The target is a bacterial DUF3303 domain-containing protein, and the sequence shown may be a single domain of it. The binder is a nanobody, and its site spans target loops and neighbouring helices and strands, where acidic side chains lie among hydrophobic ones.

Target sequence: MYFMNICTWSPEDEKEVEKRRANWKWPKGVNVICEFIDLQGCRAINVIEADASGLIASRKSWIDVMLFETFPVHPFGASKDLLKK

Starting nanobody: QVQLVESGGALVQPGGSLRLSCAASGFTPNILLMRWYRQAPGKEREWVAAIILRINITTYEDSVKGRFTISRDDARNTVYLQMNSLKPEDTAVYYCAALEIITSPITGRKYMKNHWGQGTQVTVSS

The predicted pose of the binder on its target:
């Protein structure tokens, strides 16, 4: 199942987020489709393929600094080739 | 406006215990989490513990795990930090922080804002 995650943090936490991201790896069983950083700052956007346990595991290291807005998505239009795997 | 007041800081001997309190006023339902930080003289402020309010999950910095416990009392709008087995390395000013979710009225984008207390001094010395 695919999930879009919109991750938001405060400006005061920017350096902590950068430091933590440099040393963090996605959990096993999470297929990362794409990752983007908001050029206006303090936000990252990703799409992952995971189950509920993988989704929970991917947030675990971040719940103390980030707001997560997560919702299910499905490949559409230009992205429908993801379904051929 | 959210206002935070810390209390409970004191001088204690190594191995002693303290409970810090963070009383909140002007509290809104848009507060995502509460955190404790500390800052020792000449050092950067460091994270200590957090509580995610909606799901009551707690997290801790590795050096305080098993010694410190963050908790809350919703009736009093207060967050606590119980500090046990105190060490000289725990000497610092302890700050409470609240992380508020703000929605832009122009764009609908969500932002995060920290609110800070003034701090309370903890000194662990023989």

All structures and outcomes come from a computational model's assessment of the interface, with nothing measured in a laboratory. Numbering is sequential along each chain and follows no antibody scheme. Every change is in the nanobody, and each variant is built on and compared with the running best, initially the starting design.

The first variant changes arginine 35 to threonine in CDR1. The arginine forms a salt bridge with target Asp13 and a hydrogen bond to the backbone of target Asp64. Predicted affinity falls. The model cannot place this variant reliably, but a short, neutral threonine is unlikely to replace either interaction.

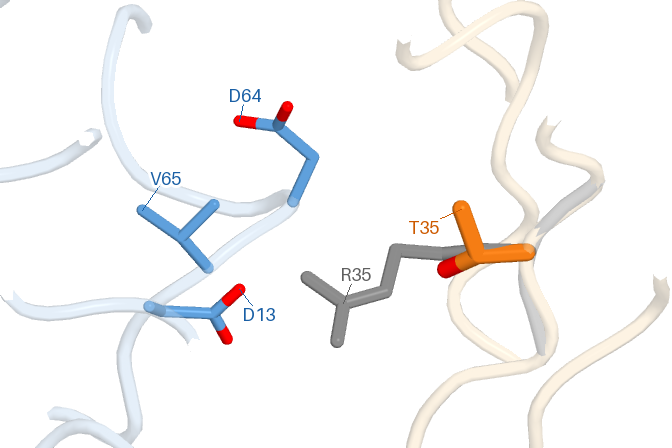
Arginine 35 (gray) to threonine (orange), overlaid on the earlier pose, with target Asp13, Asp64 and Val65 in blue. These views use one predicted model apiece and draw its polar contacts as dashes; some don't hold up in repeat predictions, and the text doesn't count them.

Changing leucine 32 to isoleucine alters a CDR1 residue resting on target Leu67. The variant scores below the running best. Its placement is uncertain, though branching nearer the backbone may fit poorly here despite the similar hydrophobicity.

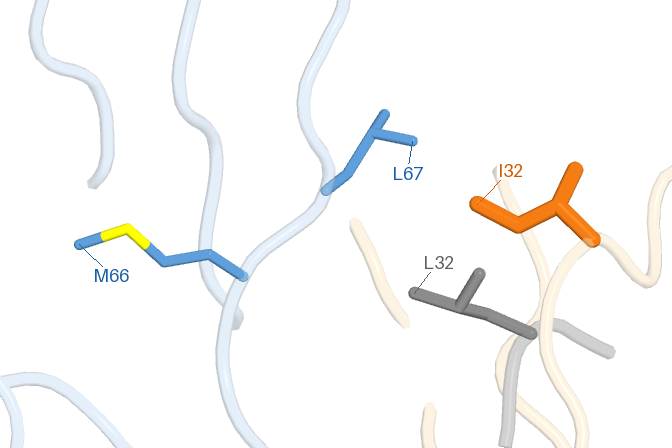
Leucine 32 to isoleucine, with target Met66 and Leu67.

Threonine 59 to valine in CDR2 comes with methionine 112 to phenylalanine in CDR3. The threonine touches target Ile63, while the methionine lies against target Thr8, Trp9, Ser10 and Leu67. The pair is predicted to be damaging. No dependable structure results, and neither change can be blamed alone.

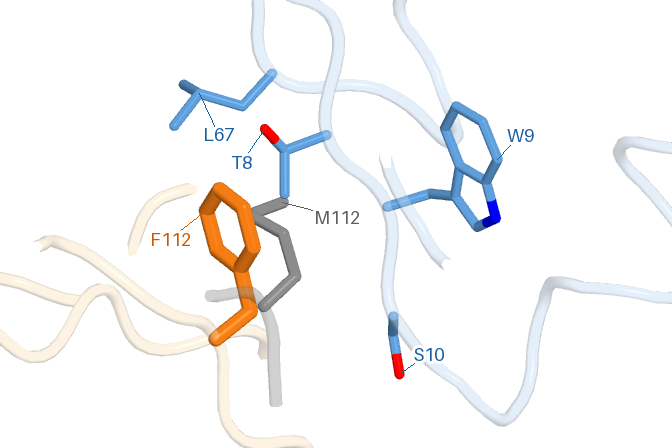
Methionine 112 to phenylalanine, with target Thr8, Trp9, Ser10 and Leu67.

Methionine 112 to glycine removes the side chain lying between target Trp9 and Leu67. By the model, this variant is less likely to bind. Its contacts are unresolved, but glycine probably leaves a gap and loosens CDR3.

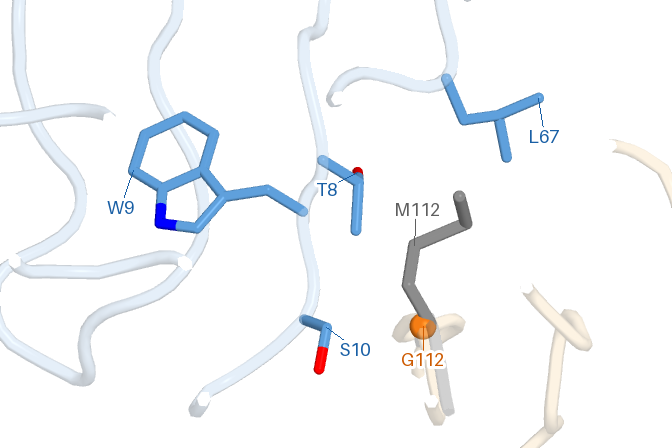
Methionine 112 to glycine, beside target Trp9, Ser10 and Leu67.

Lysine 110 to tyrosine replaces a CDR3 residue that lies along target Leu67 and Glu69. The change is expected to hurt. The model settles on no clear arrangement; lysine's flexible chain and positive tip may suit this hydrophobic and acidic pair better than a rigid ring.

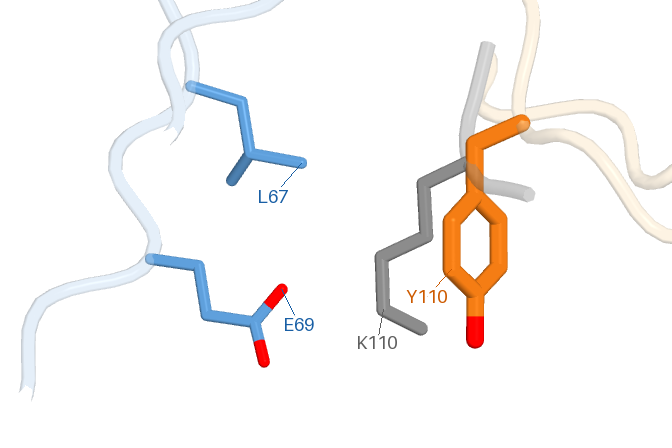
Lysine 110 to tyrosine, with target Leu67 and Glu69.

Lysine 110 to tyrosine is then paired with asparagine 114 to serine, at a CDR3 position that hydrogen bonds to target Ser10 and Glu12. Predicted affinity falls. The geometry is again unreliable, and serine, which has less reach than asparagine, does not rescue the tyrosine.

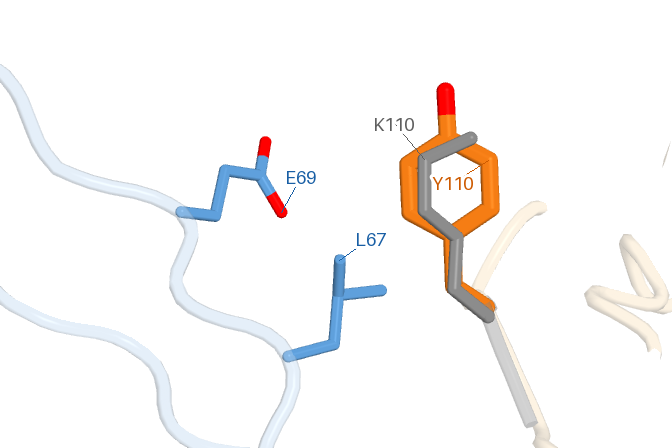
Lysine 110 to tyrosine in the paired variant, with target Leu67 and Glu69.

Methionine 112 to histidine returns to the contact with target Thr8, Trp9, Ser10 and Leu67. This variant scores below the running best, still the starting design. No trustworthy complex emerges, but a polar ring is plausibly a poor substitute for a pliable, nonpolar chain.

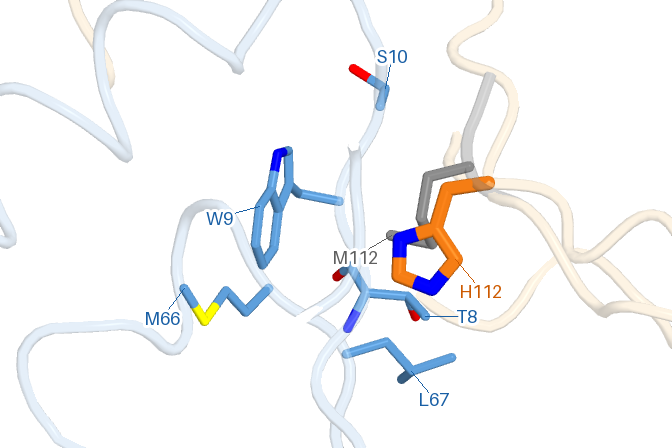
Methionine 112 to histidine, near target Trp9, Met66 and Leu67.

Isoleucine 52 to valine shortens a CDR2 side chain that touches target Ile63. Predicted affinity rises, and the change is carried forward. Val52 now meets target Asp64, binder Ile57 settles on target Ile63, and binder Thr59 both touches and hydrogen bonds to target Asp64. Binder Trp116 loses its hydrogen bond to target Glu12. The smaller residue may let CDR2 seat more closely.

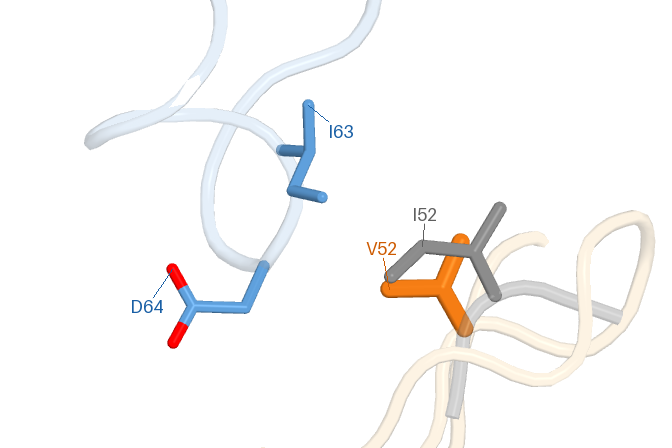
Isoleucine 52 to valine, with target Ile63 and Asp64.

Leucine 33 to isoleucine and isoleucine 57 to leucine alter residues touching target Asp64 and Ile63, respectively. Together they are expected to hurt. Ile33 keeps its contact, but Leu57 only grazes target Ile63, and binder Leu32 leaves target Leu67. In the framework, Tyr37 gains a hydrogen bond to target Asp13 and Glu44 a salt bridge to target Lys15, while binder Arg35 nears the like-charged target Arg20. Lost packing and repulsion may outweigh those gains.

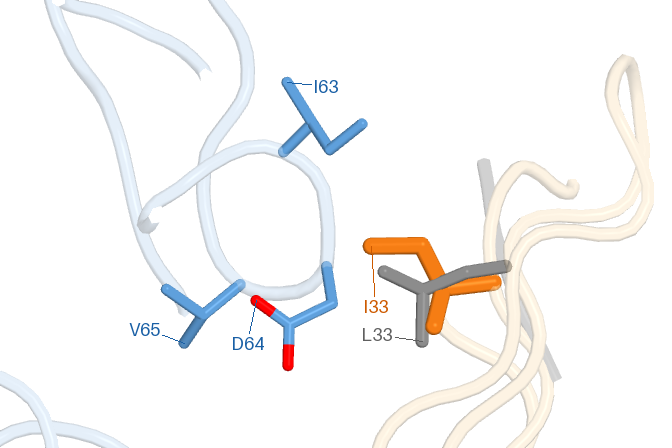
Leucine 33 to isoleucine, with target Ile63, Asp64 and Val65.

Leucine 32 to histidine is combined with isoleucine 55 to tyrosine in CDR2. The leucine rests on target Leu67, and the isoleucine hardly reaches target Ile63. The variant is more likely to bind, by the model, and becomes the running best. His32 keeps the Leu67 contact and adds a hydrogen bond to the backbone of target Met66, while Tyr55 lies against target Ile63. Either addition could account for the gain.

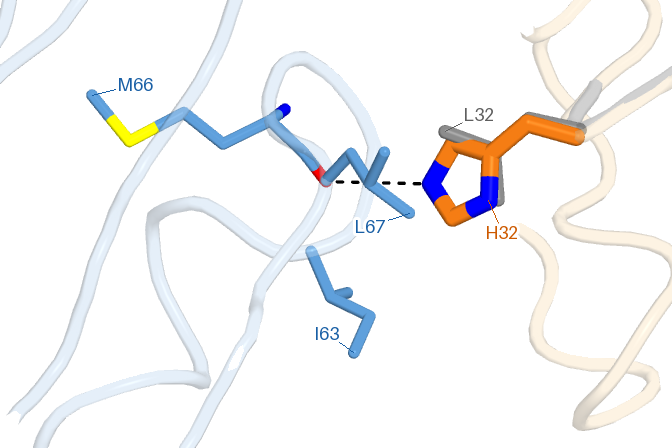
Leucine 32 to histidine, with target Ile63, Met66 and Leu67.

Arginine 109 to threonine replaces a CDR3 residue that forms a salt bridge with target Asp38, hydrogen bonds to the backbone of target Gly41 and lies against target Arg43 despite their like charges. Predicted affinity falls sharply. Thr109 merely brushes Arg43, suggesting that arginine's long reach and polar bonds are worth much more than the repulsion costs.

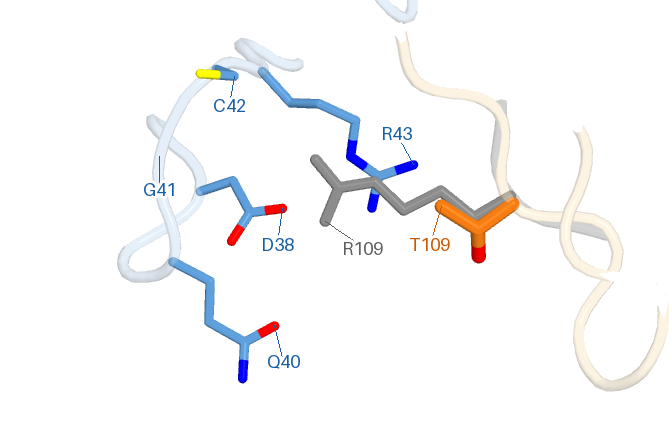
Arginine 109 to threonine, with target Asp38, Gly41 and Arg43.

Isoleucine 101 to glutamine alters another CDR3 contact with target Leu67. The change is predicted to be severely damaging. The model finds no reliable fit, and a polar amide is probably ill suited to covering the target's leucine.

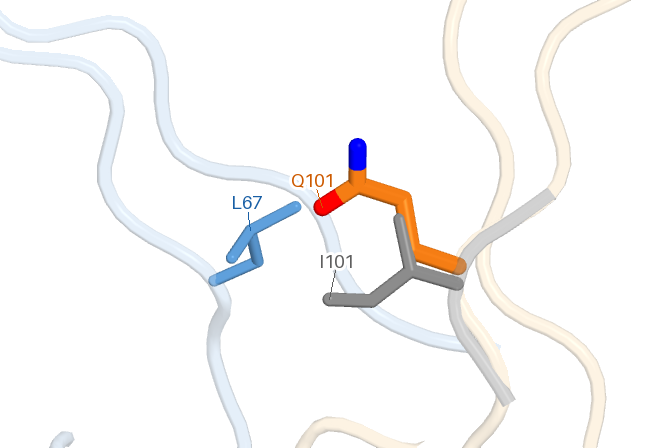
Isoleucine 101 to glutamine, with target Leu67.

Histidine 32 to arginine comes with leucine 33 to phenylalanine. The histidine engages target Met66 and Leu67, and the leucine touches target Asp64. The pair scores below the running best. Arg32 loses the backbone hydrogen bond and most of the Leu67 contact, while Phe33 stays on Asp64. Binder Val52 loses a contact with target Ile63, although binder Arg35 gains one with target Val65 and the framework links to target Asp13 and Lys15 reappear. The larger side chains may shift the nanobody's seating.

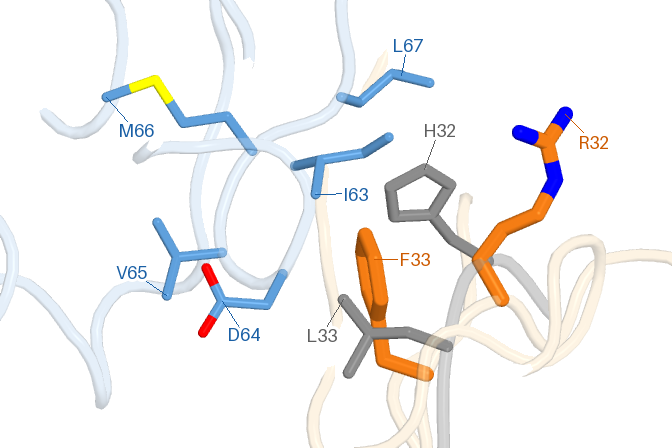
Histidine 32 to arginine and leucine 33 to phenylalanine, with target Asp64, Met66 and Leu67.

Leucine 33 to asparagine and arginine 35 to phenylalanine replace two contacts with target Asp64, along with the salt bridge to target Asp13. By the model, the variant is far less likely to bind. Its position is unresolved. Phenylalanine cannot supply arginine's charge or hydrogen bond, though the asparagine may also contribute.

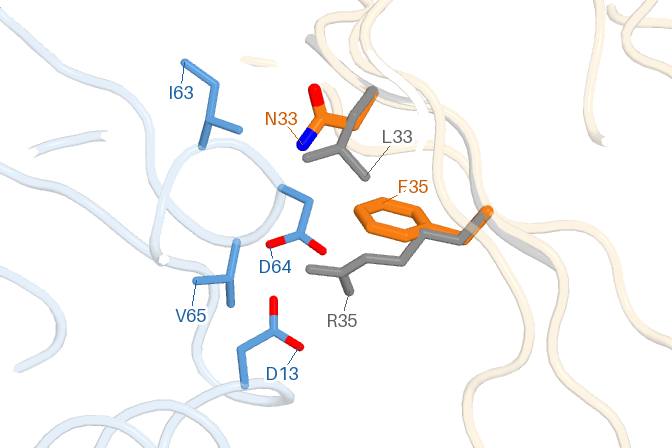
Leucine 33 to asparagine and arginine 35 to phenylalanine, overlaid on the earlier pose, with target Asp13 and Asp64.

Leucine 33 to tryptophan enlarges the side chain resting on target Asp64. Predicted affinity falls steeply. Trp33 spreads over target Asp64, Val65 and Met66, and binder Glu44 pairs with target Lys15. However, binder His32 loses its hold on target Met66 and Leu67, and binder Val52 leaves target Ile63. The bulky ring seems to gain its contacts by displacing its neighbours.

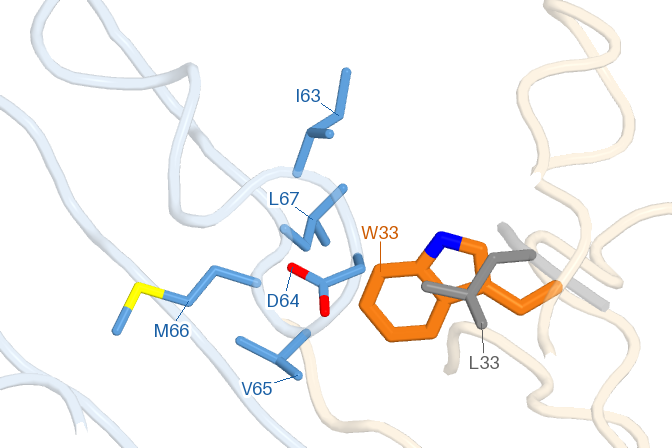
Leucine 33 to tryptophan, with target Ile63 through Leu67.

Methionine 112 to leucine changes a residue that now touches target Trp9, Ser10, Met66 and Leu67. The change is predicted to be advantageous and is kept. Leu112 retains all but the Met66 contact, so the contacts alone do not explain the gain. Leucine may fill the space with less flexibility to lose, while staying nonpolar and avoiding a ring.

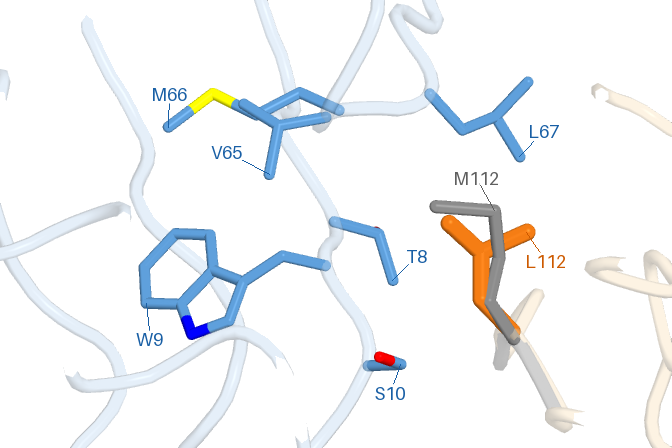
Methionine 112 to leucine, with target Trp9, Ser10, Met66 and Leu67.

Arginine 35 to lysine and arginine 109 to tryptophan replace the salt-bridge partners of target Asp13 and Asp38. This combination is expected to hurt. Lys35 keeps its salt bridge but loses the bond to the target Asp64 backbone, and Trp109 retains only the packing against target Arg43. The framework links to target Asp13 and Lys15 return, and the backbone of binder Lys110 hydrogen bonds to target Arg43, apparently without making up the loss.

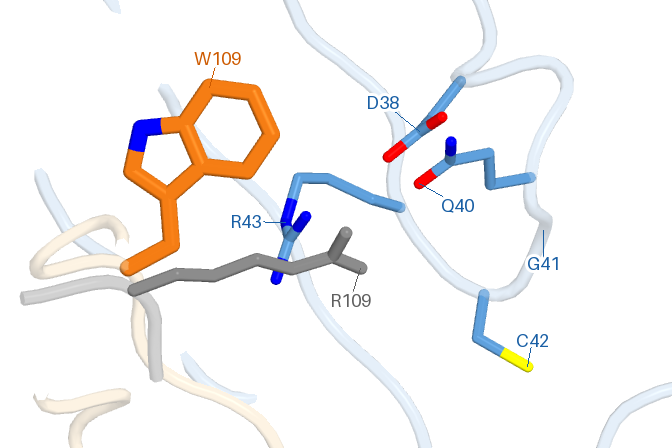
Arginine 109 to tryptophan, with target Asp38, Gly41 and Arg43.

Tyrosine 55 to alanine removes the ring lying on target Ile63. The change is predicted to be tolerated, scoring about level with the running best, which keeps its tyrosine. Ala55 makes no consistent contact, and binder Trp47 and Ala50 take over from Val52 and Thr59 against target Asp64. The ring appears dispensable here, which hints that His32 supplies more of their earlier joint gain.

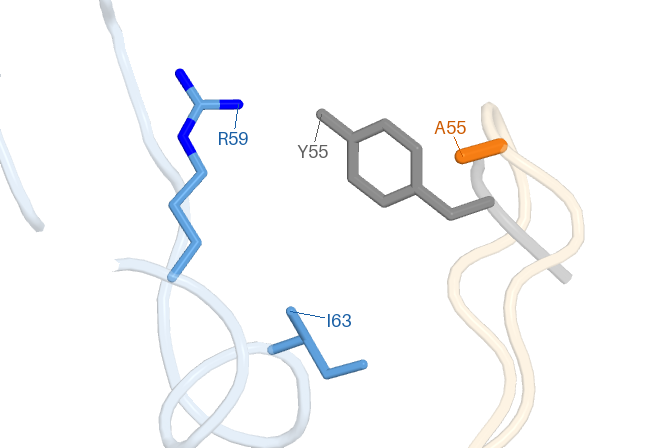
Tyrosine 55 to alanine, with target Arg59 and Ile63.

Threonine 59 to histidine is paired with lysine 110 to tyrosine. The threonine touches and hydrogen bonds to target Asp64, and the lysine lies along target Leu67 and Glu69. The variant scores far below the running best. It cannot be placed with confidence. The tyrosine is already unfavourable alone in the starting design, and histidine may add crowding near Asp64.

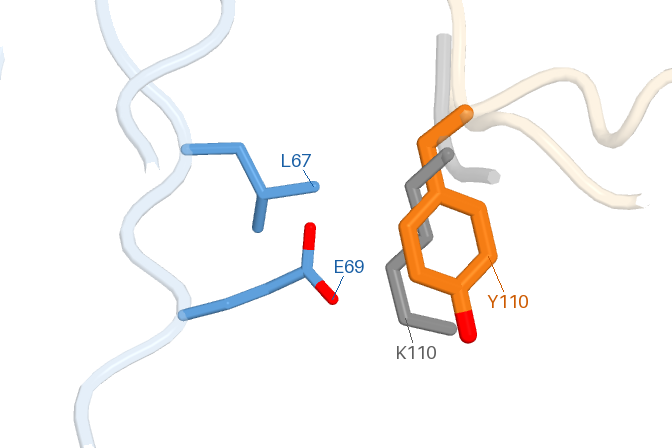
Lysine 110 to tyrosine, beside target Leu67 and Glu69.

The best design overall carries leucine 32 to histidine, isoleucine 52 to valine, isoleucine 55 to tyrosine and methionine 112 to leucine. It scores far above the starting design, and its interface is predicted with moderate confidence.

Final nanobody: QVQLVESGGALVQPGGSLRLSCAASGFTPNIHLMRWYRQAPGKEREWVAAIVLRYNITTYEDSVKGRFTISRDDARNTVYLQMNSLKPEDTAVYYCAALEIITSPITGRKYLKNHWGQGTQVTVSS

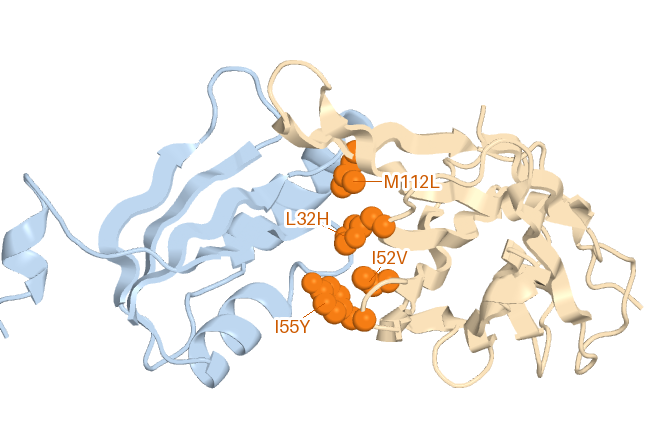
The final complex, with the target pale blue, the nanobody pale orange and the side chains that differ from the start as orange spheres.

Against this target, the predictions favor arginines at binder positions 35 and 109, each pairing with a target aspartate while hydrogen bonding to the target backbone. Around target Leu67, they favor nonpolar Ile101 and Leu112, a flexible Lys110, and a His32 that both packs and reaches the target Met66 backbone. Against target Ile63 and Asp64, they favor modestly sized binder residues, namely Leu33, Val52, Ile57 and Thr59, while position 55 accepts tyrosine or alanine. Binder Asn114 and Trp116 hydrogen bond to target Glu12 in the final model, though neither is tested alone.

The predictions disfavor shortening either arginine to threonine, isoleucine at 32, a polar amide at 101, tyrosine at 110, glycine or histidine at 112, and a bulky ring at 33. In these variants, extra framework contacts do not compensate for disturbing the interactions made by the binding loops.